Replacements in an antibody Fv designed against a bacterial Rieske domain-containing protein

The target, whose residues carry no prefix: MSEVEYHPVAKVGDLGEEDVMAVFVGEEEIALYNIEGQYFATHGICTHEDIGLADGFVEGDLIECPLHSACFEIKTGKAVTPPAEIDLKTYPVKVEGDTIYVGVEQSI

The starting Fv, with heavy (H:) and light (L:) chains each numbered sequentially: VH: QVQLVQSGAEVKKPGSSVKVSCKASGYIFSRFNINWVRQAPGQGLEWIGQINPSSGGTNYNAKFQGRVTITVDKSTTTAYMELSSLRSEDTAVYFCAGNYNNEFLNYLAYWGQGTTVTVSS VL: DIQMTQSPSSLSASVGDRVTITCKASQDIDKFLAWYQQKPGKAPKFLIYYAGFRGWGVPDRFSGSGSGTDFTLTISSLQPEDFATYFCQQYDSSPPTFGQGTKLEIK

Predicted complex (target, then binder):
């Protein structure tokens, strides 16, 4: 069994609406999104190529990879358009005070 | 695997300069600031300065301002620290260390193996 | 500059002991405090960030706590490989500054 451990990654003021930033838990890059004041997180590297999604473009509920125009649904990680065929891992997000936390499963 | 690999040991005379390199691999280079920290024999750790490889912006400890220059070569993912007007008290091990560019992650996550610089007549 | 003061400067302990090292900041640094382990002839190794979050692969016998000015590192059951020097470091304000270190020796 694994437990979810929440790690602080950003302050609310660090990420504007309809935008994305890179954050990290351990060596794992995670893309953090602000969609209409709610925060979401996916694996930070496009599943098609080794390209950071934080350098991509948020449009509505989609994140577009900067290199190949692969799109993923932010809230679910679902691959939406070719060449994206493999979904992104998602992570739970919570806000306590002004601090944003990302939940990661403990590997034991 | 994130790795920081530093250049070899140096023996220098007072008044000269030393330039230490730090080759980074195993991560997106723009995600990390590269820091330099030194440790004199039997002493604690002293932060020298850092560089943001995306902006090229540097920040130096006031103690070293005017004597230190930190640079980066993006094409080789290598950072450099040059310390001039060396004195015997500059004898130390010099480490490069990386932090993710995020306020919660400004601790030094990854460290090079260290470069011994000896300043003697 | 923010001064970081560690206590004790050194201590002797036995395998299996619970060890506590303290770190005091000269001003409020919130929770922006890291701990490092350093063995002779080696680079420091990152252990804990934001006062209490373990780095990847750090054994769970290491724990940190505190906020504001007073911080602790605890090793719940000392192992042979834990004999080293430990440093705290604030990263609230530039320049980042380190405590003077605590040398942990085997008794």
């Amino acid at each position: 069994m694994s437990e979810v451990e929440y790690h602080p990654v950003a302050k609310v003021g660090d990420l504007g609406e309809e935008d994305v930033m890179a954050v990290f838990v351990g060596e794992e890059e995670i893309a953090l999104y602000n969609i209409e004041g709610q925060y979401f997180a996916t694996h930070g590297i496009c599943t098609h190529e080794d390209i950071g999604l934080a350098d991509g473009f948020v449009e509505g509920d989609l994140i577009e990879c900067p290199l190949h125009s692969a799109c993923f649904e932010i809230k679910t990680g679902k691959a939406v358009t070719p060449p994206a065929e493999i979904d992104l891992k998602t992570y739970p997000v919570k806000v306590e005070g002004d601090t944003i936390y990302v939940g990661v499963e403990q590997s034991i | 695997q994130v790795q920081l690999v530093q250049s070899g040991a140096e023996v220098k005379k007072p008044g000269s300069s030393v330039k230490v390199s730090c080759k980074a691999s195993g991560y997106i280079f723009s995600r990390f600031n590269i820091n330099w920290v030194r440790q004199a024999p039997g002493q604690g750790l002293e932060w020298i300065g850092q560089i943001n490889p995306s902006s090229g912006g540097t920040n130096y400890n006031a103690k070293f301002q005017g004597r230190v220059t930190i640079t980066v070569d993006k094409s080789t993912t290598t950072a450099y620290m040059e310390l001039s007007s060396l004195r015997s008290e500059d004898t130390a091990v010099y480490f490069c260390a990386g932090n993710y560019n995020n306020e919660f992650l400004n601790y030094l996550a990854y460290w090079g193996q260290g470069t011994t610089v000896t300043v003697s007549s | 500059d923010i001064q970081m003061t560690q206590s004790p400067s050194s201590l002797s302990a036995s395998v299996g002991d619970r060890v506590t090292i303290t770190c005091k900041a000269s001003q409020d640094i919130d929770k922006f405090l890291a701990w490092y382990q350093q063995k002779p002839g080696k680079a420091p190794k990152f252990l804990i960030y934001y006062a209490g979050f373990r780095g990847w692969g750090v054994p769970d016998r290491f724990s940190g706590s505190g906020s504001g000015t007073d911080f602790t590192l605890t090793i719940s059951s000392l192992q042979p490989e834990d004999f080293a020097t430990y440093f705290c470091q604030q990263y609230d304000s530039s320049p980042p500054t380190f405590g003077q270190g605590t040398k942990l020796e085997i008794k």

All structures and effects described here were computed, and none has been confirmed by experiment.

1. H:Leu105Gln, in CDR-H3, was a predicted improvement on the starting design and became the baseline. The leucine had simply packed against target Phe24. Glutamine kept that packing and added a hydrogen bond to the Phe24 backbone, which suggests that this spot rewarded a side chain with a greasy stem and a polar tip. Nearby, H:Asn102 moved its hydrogen bond from the backbone of Val9 to that of Ala22, H:Tyr100 bonded to the Gly26 backbone, and L:Asp30 formed a salt bridge with Lys11.

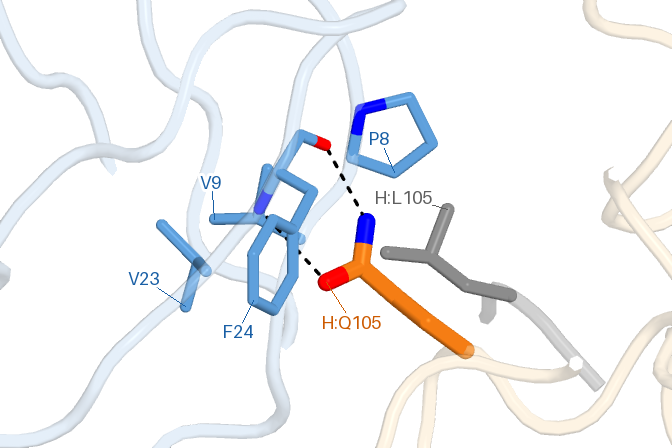
H:Leu105Gln beside Pro8, Val9, Val23 and Phe24, with the old side chain in gray, the new one in orange and target residues in blue. Throughout, dashed lines are the polar contacts of just the one model drawn; the discussion ignores those that don't recur across predictions.

2. Introducing H:Tyr100Pro, also in CDR-H3, improved predicted binding, and it was carried forward. Proline gave up the tyrosine's hydrogen bond to the Gly26 backbone but still lay against Phe24. H:Phe32 now packed on Phe24 as well, and H:Asn102 on Met21. A compact ring that restrains the loop may have let its neighbours settle closer to the target.

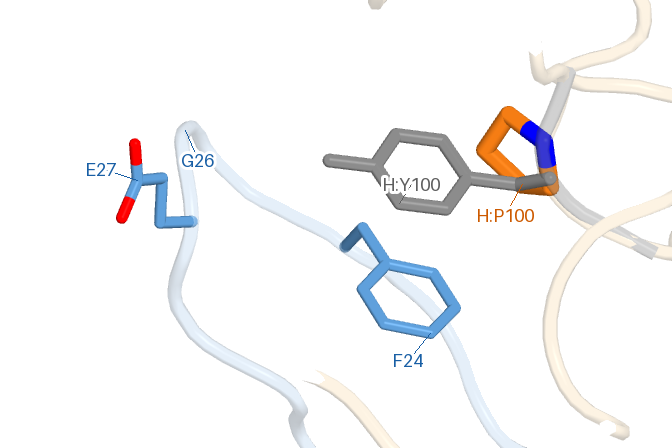
H:Tyr100Pro with target Phe24, Gly26 and Glu27.

3. Under H:Ser30Thr, the modelled interface was neither stronger nor weaker, and the baseline stood. Neither serine nor threonine at this CDR-H1 position made a steady contact with the target, so the extra methyl group had nothing obvious to act on.

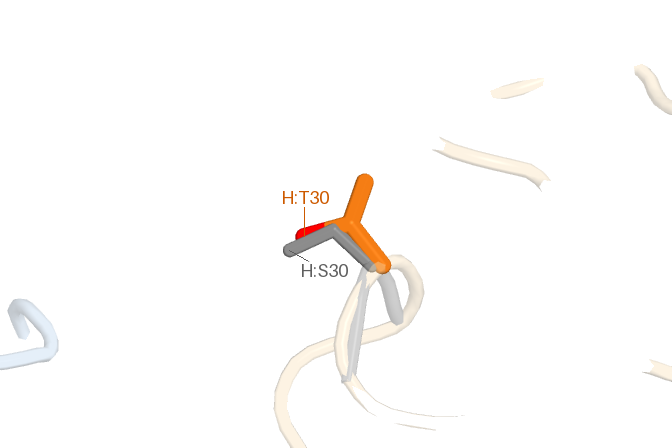
H:Ser30Thr, with no target residue near enough to draw.

4. L:Phe53Leu, in CDR-L2, was a predicted regression from the baseline and was dropped. The phenylalanine had packed on target Pro8 and Tyr101, whereas leucine reached only Pro8. H:Val2 also lost its hold on Glu27, and H:Asn102 its bond to the Ala22 backbone. The smaller, branched side chain probably could not cover the same surface as the flat ring.

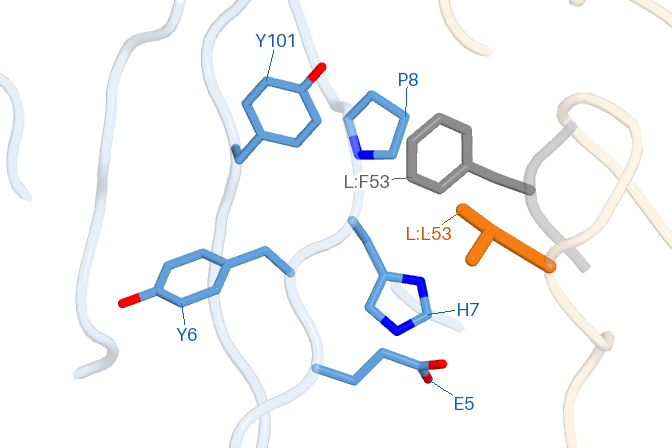
L:Phe53Leu with target Glu5, Tyr6, His7, Pro8 and Tyr101.

5. Introducing L:Ser94Thr + L:Pro96Phe gave no real shift in predicted binding, and neither was kept. These CDR-L3 positions had no steady contact with the target before or after, even with a large aromatic ring installed. A hydrogen bond from L:Tyr50 to Thr99 disappeared at no evident cost.

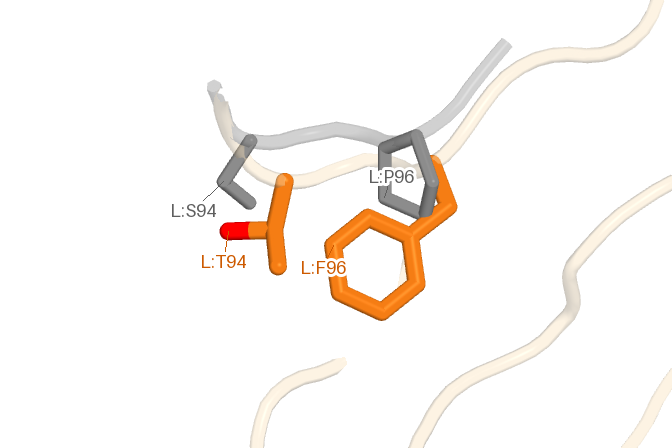
L:Ser94Thr + L:Pro96Phe, with no target residue within drawing range.

6. With H:Ser30Thr + L:Ser94Thr, the computed interface stayed about as strong as the baseline's. Both positions again remained off the target, and pairing these conservative replacements revealed nothing new. The serines were retained.

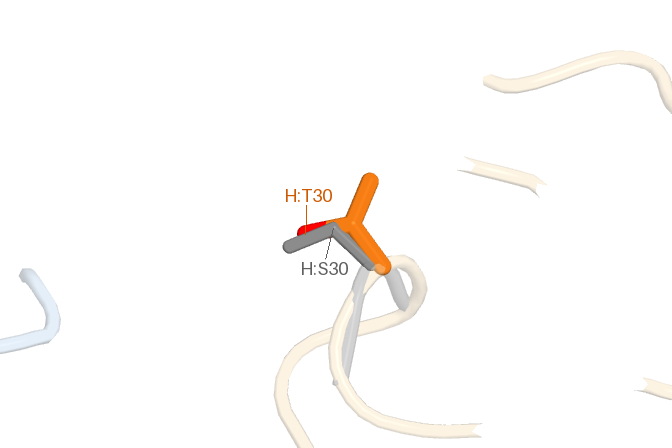
H:Ser30Thr in the double mutant, with no target residue close enough to show.

7. H:Glu103Thr, in CDR-H3, came out level with the baseline in the prediction and was not adopted. The glutamate had no steady contact in this baseline, and threonine only grazed Asp14. Removing an acid near a target aspartate might have been expected to help, but any repulsion between them was apparently too weak to matter.

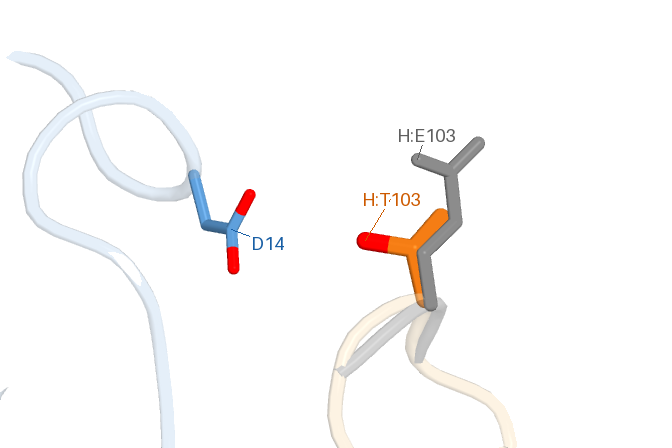
H:Glu103Thr near target Asp14.

8. Introducing H:Arg31Ile, in CDR-H1, brought a large decline in predicted binding, and it was discarded. The arginine had done double duty, packing on Ala22, Phe24 and Glu29 while forming salt bridges with Glu29 and Asp55. Isoleucine preserved the packing on Ala22 and Phe24 but had neither the reach nor the charge for the acids. The pose shifted, H:Val2 came away from Glu27 and H:Asn102 from Met21. The charge pairing seems to have helped fix the Fv in place.

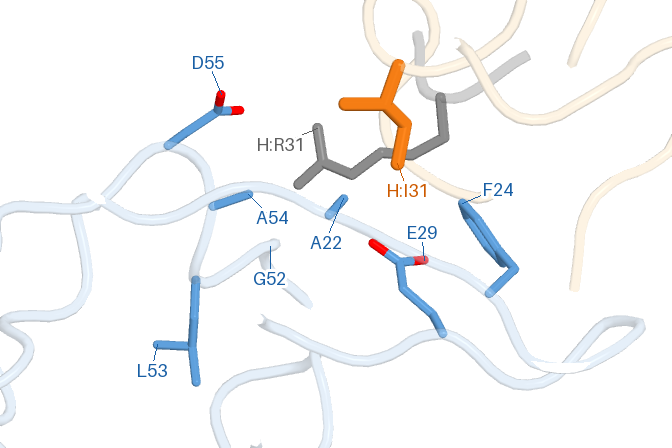
H:Arg31Ile with target residues including Ala22, Phe24, Glu29 and Asp55.

9. Under H:Asn102Asp + L:Tyr49Phe, the predicted interface became stronger, and this mutant became the baseline. In CDR-H3, the asparagine had packed on Met21 and bonded to the Ala22 backbone, whereas aspartate only brushed Val9, Val23 and Phe24. In the light-chain framework, the tyrosine had rested on Pro8, while phenylalanine packed on His7, Val25 and Gly26, a largely nonpolar patch that may suit a ring without a hydroxyl. The whole pose shifted: H:Tyr27 packed on and hydrogen-bonded to Glu29, H:Gln105 traded packing on Val9 for a bond to the Pro8 backbone, and H:Val2 left Glu27. Since the replacements arrived together, neither could be credited alone.

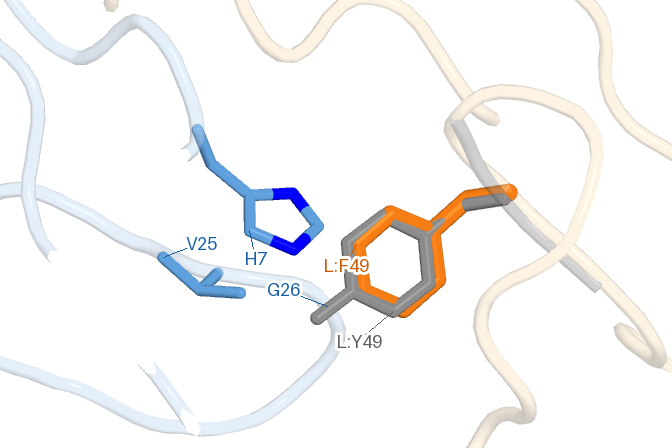
L:Tyr49Phe with target His7, Val25 and Gly26, the old binder laid onto the new pose.

10. H:Ala109Tyr, in CDR-H3, was a large predicted regression and was set aside. Alanine had made only glancing contact with Glu27. Tyrosine packed on Gly26 and bonded to its backbone, which looked attractive locally, but the pose moved, H:Tyr27 lost Glu29, and L:Lys31 lost its salt bridge to Glu5. Most likely the ring could be accommodated only by displacing the Fv.

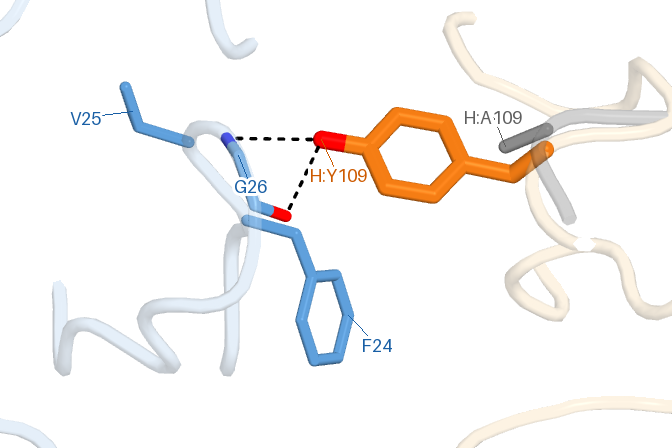
H:Ala109Tyr with target Phe24, Val25 and Gly26, the old binder superposed on the new pose.

11. Introducing H:Pro100Asp made predicted binding far worse, so proline stayed. Proline had packed on Phe24, but the mutant could not be placed on the target with confidence, leaving no new contacts to interpret. Both tyrosine and proline had offered Phe24 a ring, and a small charged group was plausibly a poor substitute against that hydrophobic face.

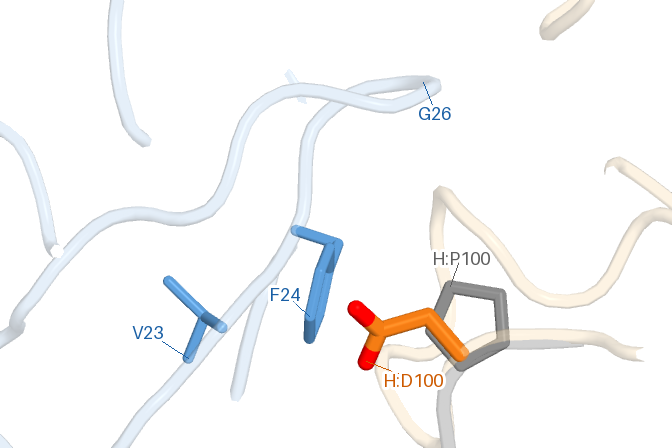
H:Pro100Asp with target Val23, Phe24 and Gly26, the mutant laid onto the earlier design's pose.

12. With L:Phe32Leu + L:Phe53Tyr, the modelled interface became weaker, and the pair was dropped. In CDR-L1, L:Phe32 had packed on Pro8, a contact that leucine did not hold. L:Phe53, in the current pose, had lain across His7, Val104, Glu105 and Gln106. Tyrosine kept His7 and Gln106 and gained packing and a hydrogen bond with Glu5, but left Val104 and Glu105. Although L:Tyr50 found the Tyr6 backbone, H:Gln105 lost its bond to the Phe24 backbone and L:Phe46 left Gly26. The new polar contacts apparently did not repay these losses, and either replacement could have been responsible.

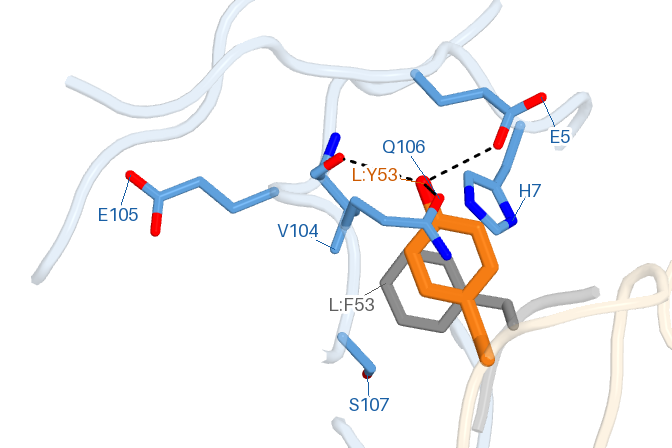
L:Phe53Tyr with target residues including Glu5, His7, Val104, Glu105 and Gln106.

13. H:Asp102Leu + H:Tyr110Lys, both in CDR-H3, fell far below the baseline in the prediction and went no further. Leucine packed on Val23 and Phe24, which aspartate had only skimmed. Lysine lay against Glu27 as tyrosine had, without forming a salt bridge. H:Glu103 swung from the vicinity of Asp14 into a salt bridge with Lys11, while H:Gln105 lost its bond to the Pro8 backbone and L:Lys31 its pairing with Glu5. With gains and losses so mixed, the contacts did not explain the size of the fall or tie it to one replacement.

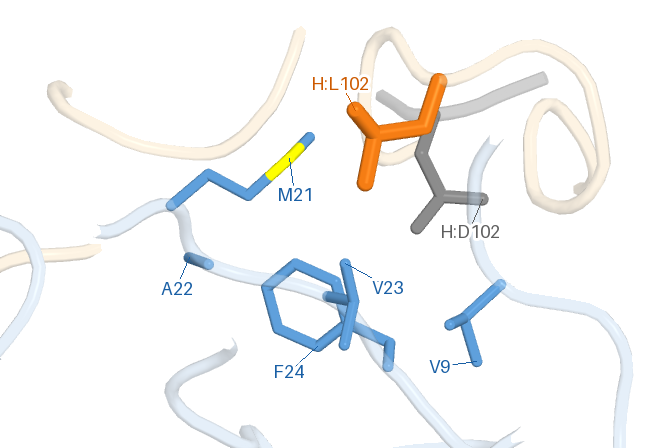
H:Asp102Leu with target Val9, Met21, Ala22, Val23 and Phe24.

14. Introducing H:Tyr107Lys, in CDR-H3, produced a steep decline in predicted binding, and tyrosine was retained. It had packed on Gly26 and hydrogen-bonded to that residue's backbone, whereas the lysine mutant yielded no reliable pose. Glycine leaves the main chain exposed for a flat ring to lie on, and a flexible, charged side chain probably could not reproduce that fit.

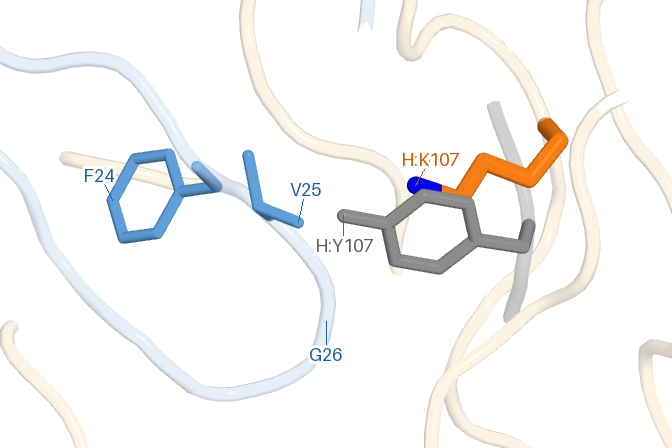
H:Tyr107Lys with target Phe24, Val25 and Gly26.

15. Under H:Phe32Glu + L:Gly52Leu, the computed interface became much weaker, and the baseline was unchanged. In CDR-H1, glutamate scarcely reached Phe24, on which the phenylalanine had packed. In CDR-L2, the glycine had used its backbone to hydrogen-bond to Gln106, while leucine lost that bond and packed on Glu5. H:Arg31 also slipped off Phe24 and H:Tyr27 off Glu29. A charge beside Phe24 and added bulk at a close backbone approach were both plausible causes, which this mutant could not separate.

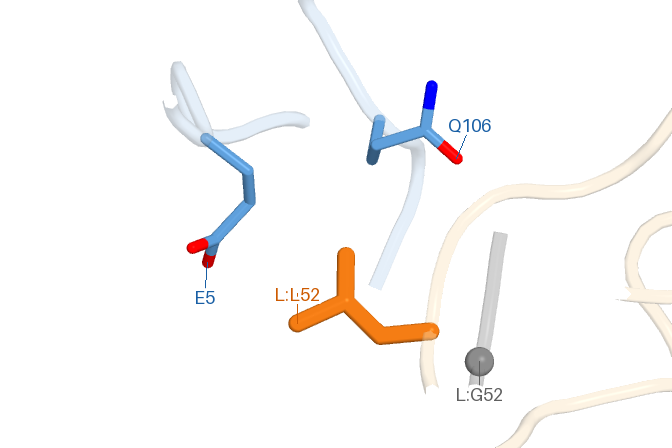
L:Gly52Leu with target Glu5 and Gln106.

16. H:Tyr110Glu + L:Phe32Ile was a large predicted regression, and neither was kept. The tyrosine's packing on Glu27 gave way to one carboxylate sitting near another, presumably a repulsive arrangement. Isoleucine, like leucine earlier, failed to hold the contact that L:Phe32 had made with Pro8. Each replacement removed an aromatic contact, but their shares of the decline remained unknown.

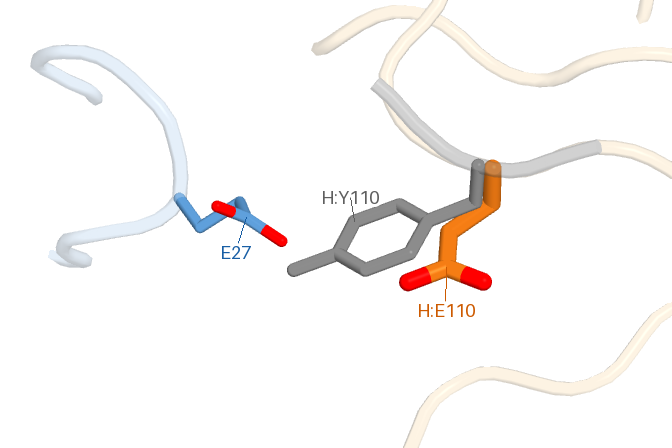
H:Tyr110Glu beside target Glu27.

17. Introducing H:Asp102Glu lowered predicted binding, so aspartate stayed. Where aspartate had lightly touched Val9, Val23 and Phe24, the longer glutamate packed on Met21 and brought its charge close to Asp14. The pose shifted, with H:Val2 returning to Glu27 and H:Ile28 meeting Ile45, while H:Tyr27 lost Glu29 and H:Gln105 its bond to the Pro8 backbone. The shorter acid may have fitted better because it stayed clear of Asp14.

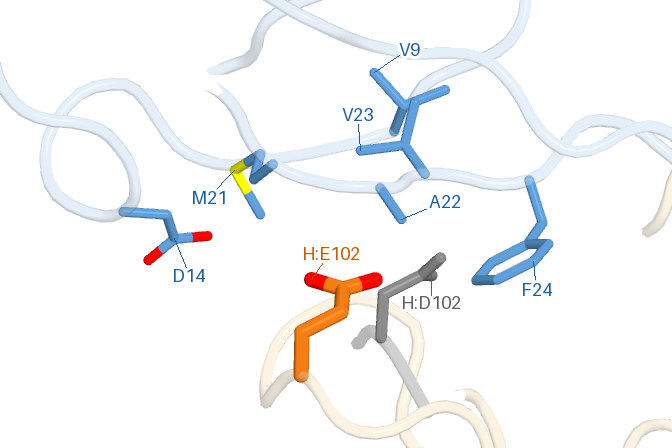
H:Asp102Glu with target residues including Val9, Asp14, Met21 and Phe24.

18. With L:Trp56Arg, in CDR-L2, the predicted interface was about as strong as before, and tryptophan was kept. It had packed on Glu27 and Glu28 and bonded to Glu27 through its own backbone. Arginine preserved the Glu27 contacts, added a hydrogen bond to that residue's backbone and formed a salt bridge with Glu28. L:Arg54 gained a bond to Ser107, but H:Tyr27 lost Glu29, and the gains and losses apparently cancelled.

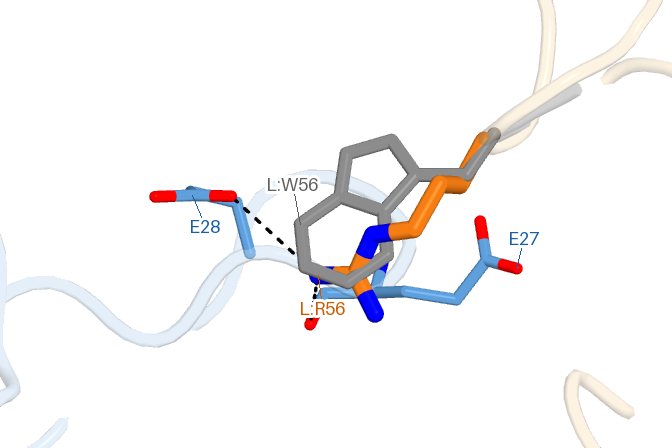
L:Trp56Arg with target Glu27 and Glu28.

The best design overall was mutant 9, carrying H:Tyr100Pro + H:Asn102Asp + H:Leu105Gln + L:Tyr49Phe. It was predicted to bind far better than the starting Fv, with a confidently modelled interface.

Its sequence: VH: QVQLVQSGAEVKKPGSSVKVSCKASGYIFSRFNINWVRQAPGQGLEWIGQINPSSGGTNYNAKFQGRVTITVDKSTTTAYMELSSLRSEDTAVYFCAGNPNDEFQNYLAYWGQGTTVTVSS VL: DIQMTQSPSSLSASVGDRVTITCKASQDIDKFLAWYQQKPGKAPKFLIFYAGFRGWGVPDRFSGSGSGTDFTLTISSLQPEDFATYFCQQYDSSPPTFGQGTKLEIK

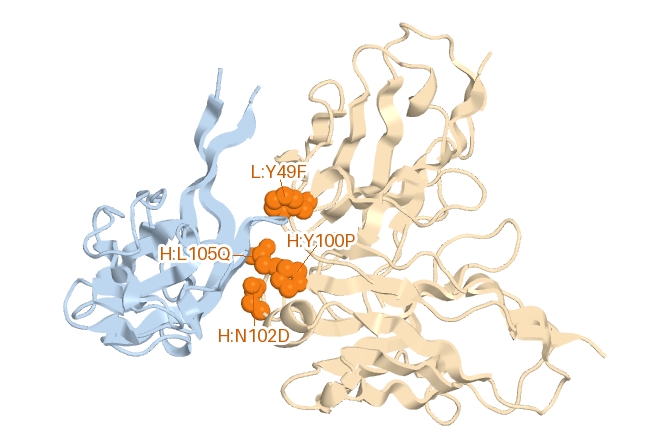
The final complex, with the target in pale blue, the binder in pale orange and the side chains that differ from the start as orange spheres.

Taken together, the predictions favored a binder that surrounds target Phe24 with nonpolar surface and hydrogen-bonds to the exposed backbone nearby. H:Pro100 and H:Phe32 supplied the packing, H:Gln105 combined packing with bonds to the Phe24 and Pro8 backbones, and H:Tyr107 lay on Gly26. At the acidic Glu29 and Asp55, they favored a long, positively charged side chain, H:Arg31, with H:Tyr27 alongside on Glu29.

Aromatic rings carried much of the rest: L:Phe49 on His7, Val25 and Gly26, L:Phe53 on His7 and Val104 to Gln106, L:Phe32 and L:Tyr50 on Pro8, and H:Tyr110 on Glu27. H:Phe104 covered Pro8 to Lys11 and Thr99, though it was never varied. The model also preferred a small side chain at H:109 and aspartate over glutamate at H:102, and it accepted either tryptophan or arginine at L:56.

The predictions argued against an acid at H:100, lysine at H:107, losing the arginine at H:31, and trading the ring at L:53 for leucine. On the less certain evidence of double mutants, they also disfavored acids at H:32 and H:110, aliphatic residues at L:32 and bulk at L:52. The replacements tried at H:30, H:103, L:94 and L:96 made little difference, and a new local contact was no sure gain when contacts elsewhere were lost with it.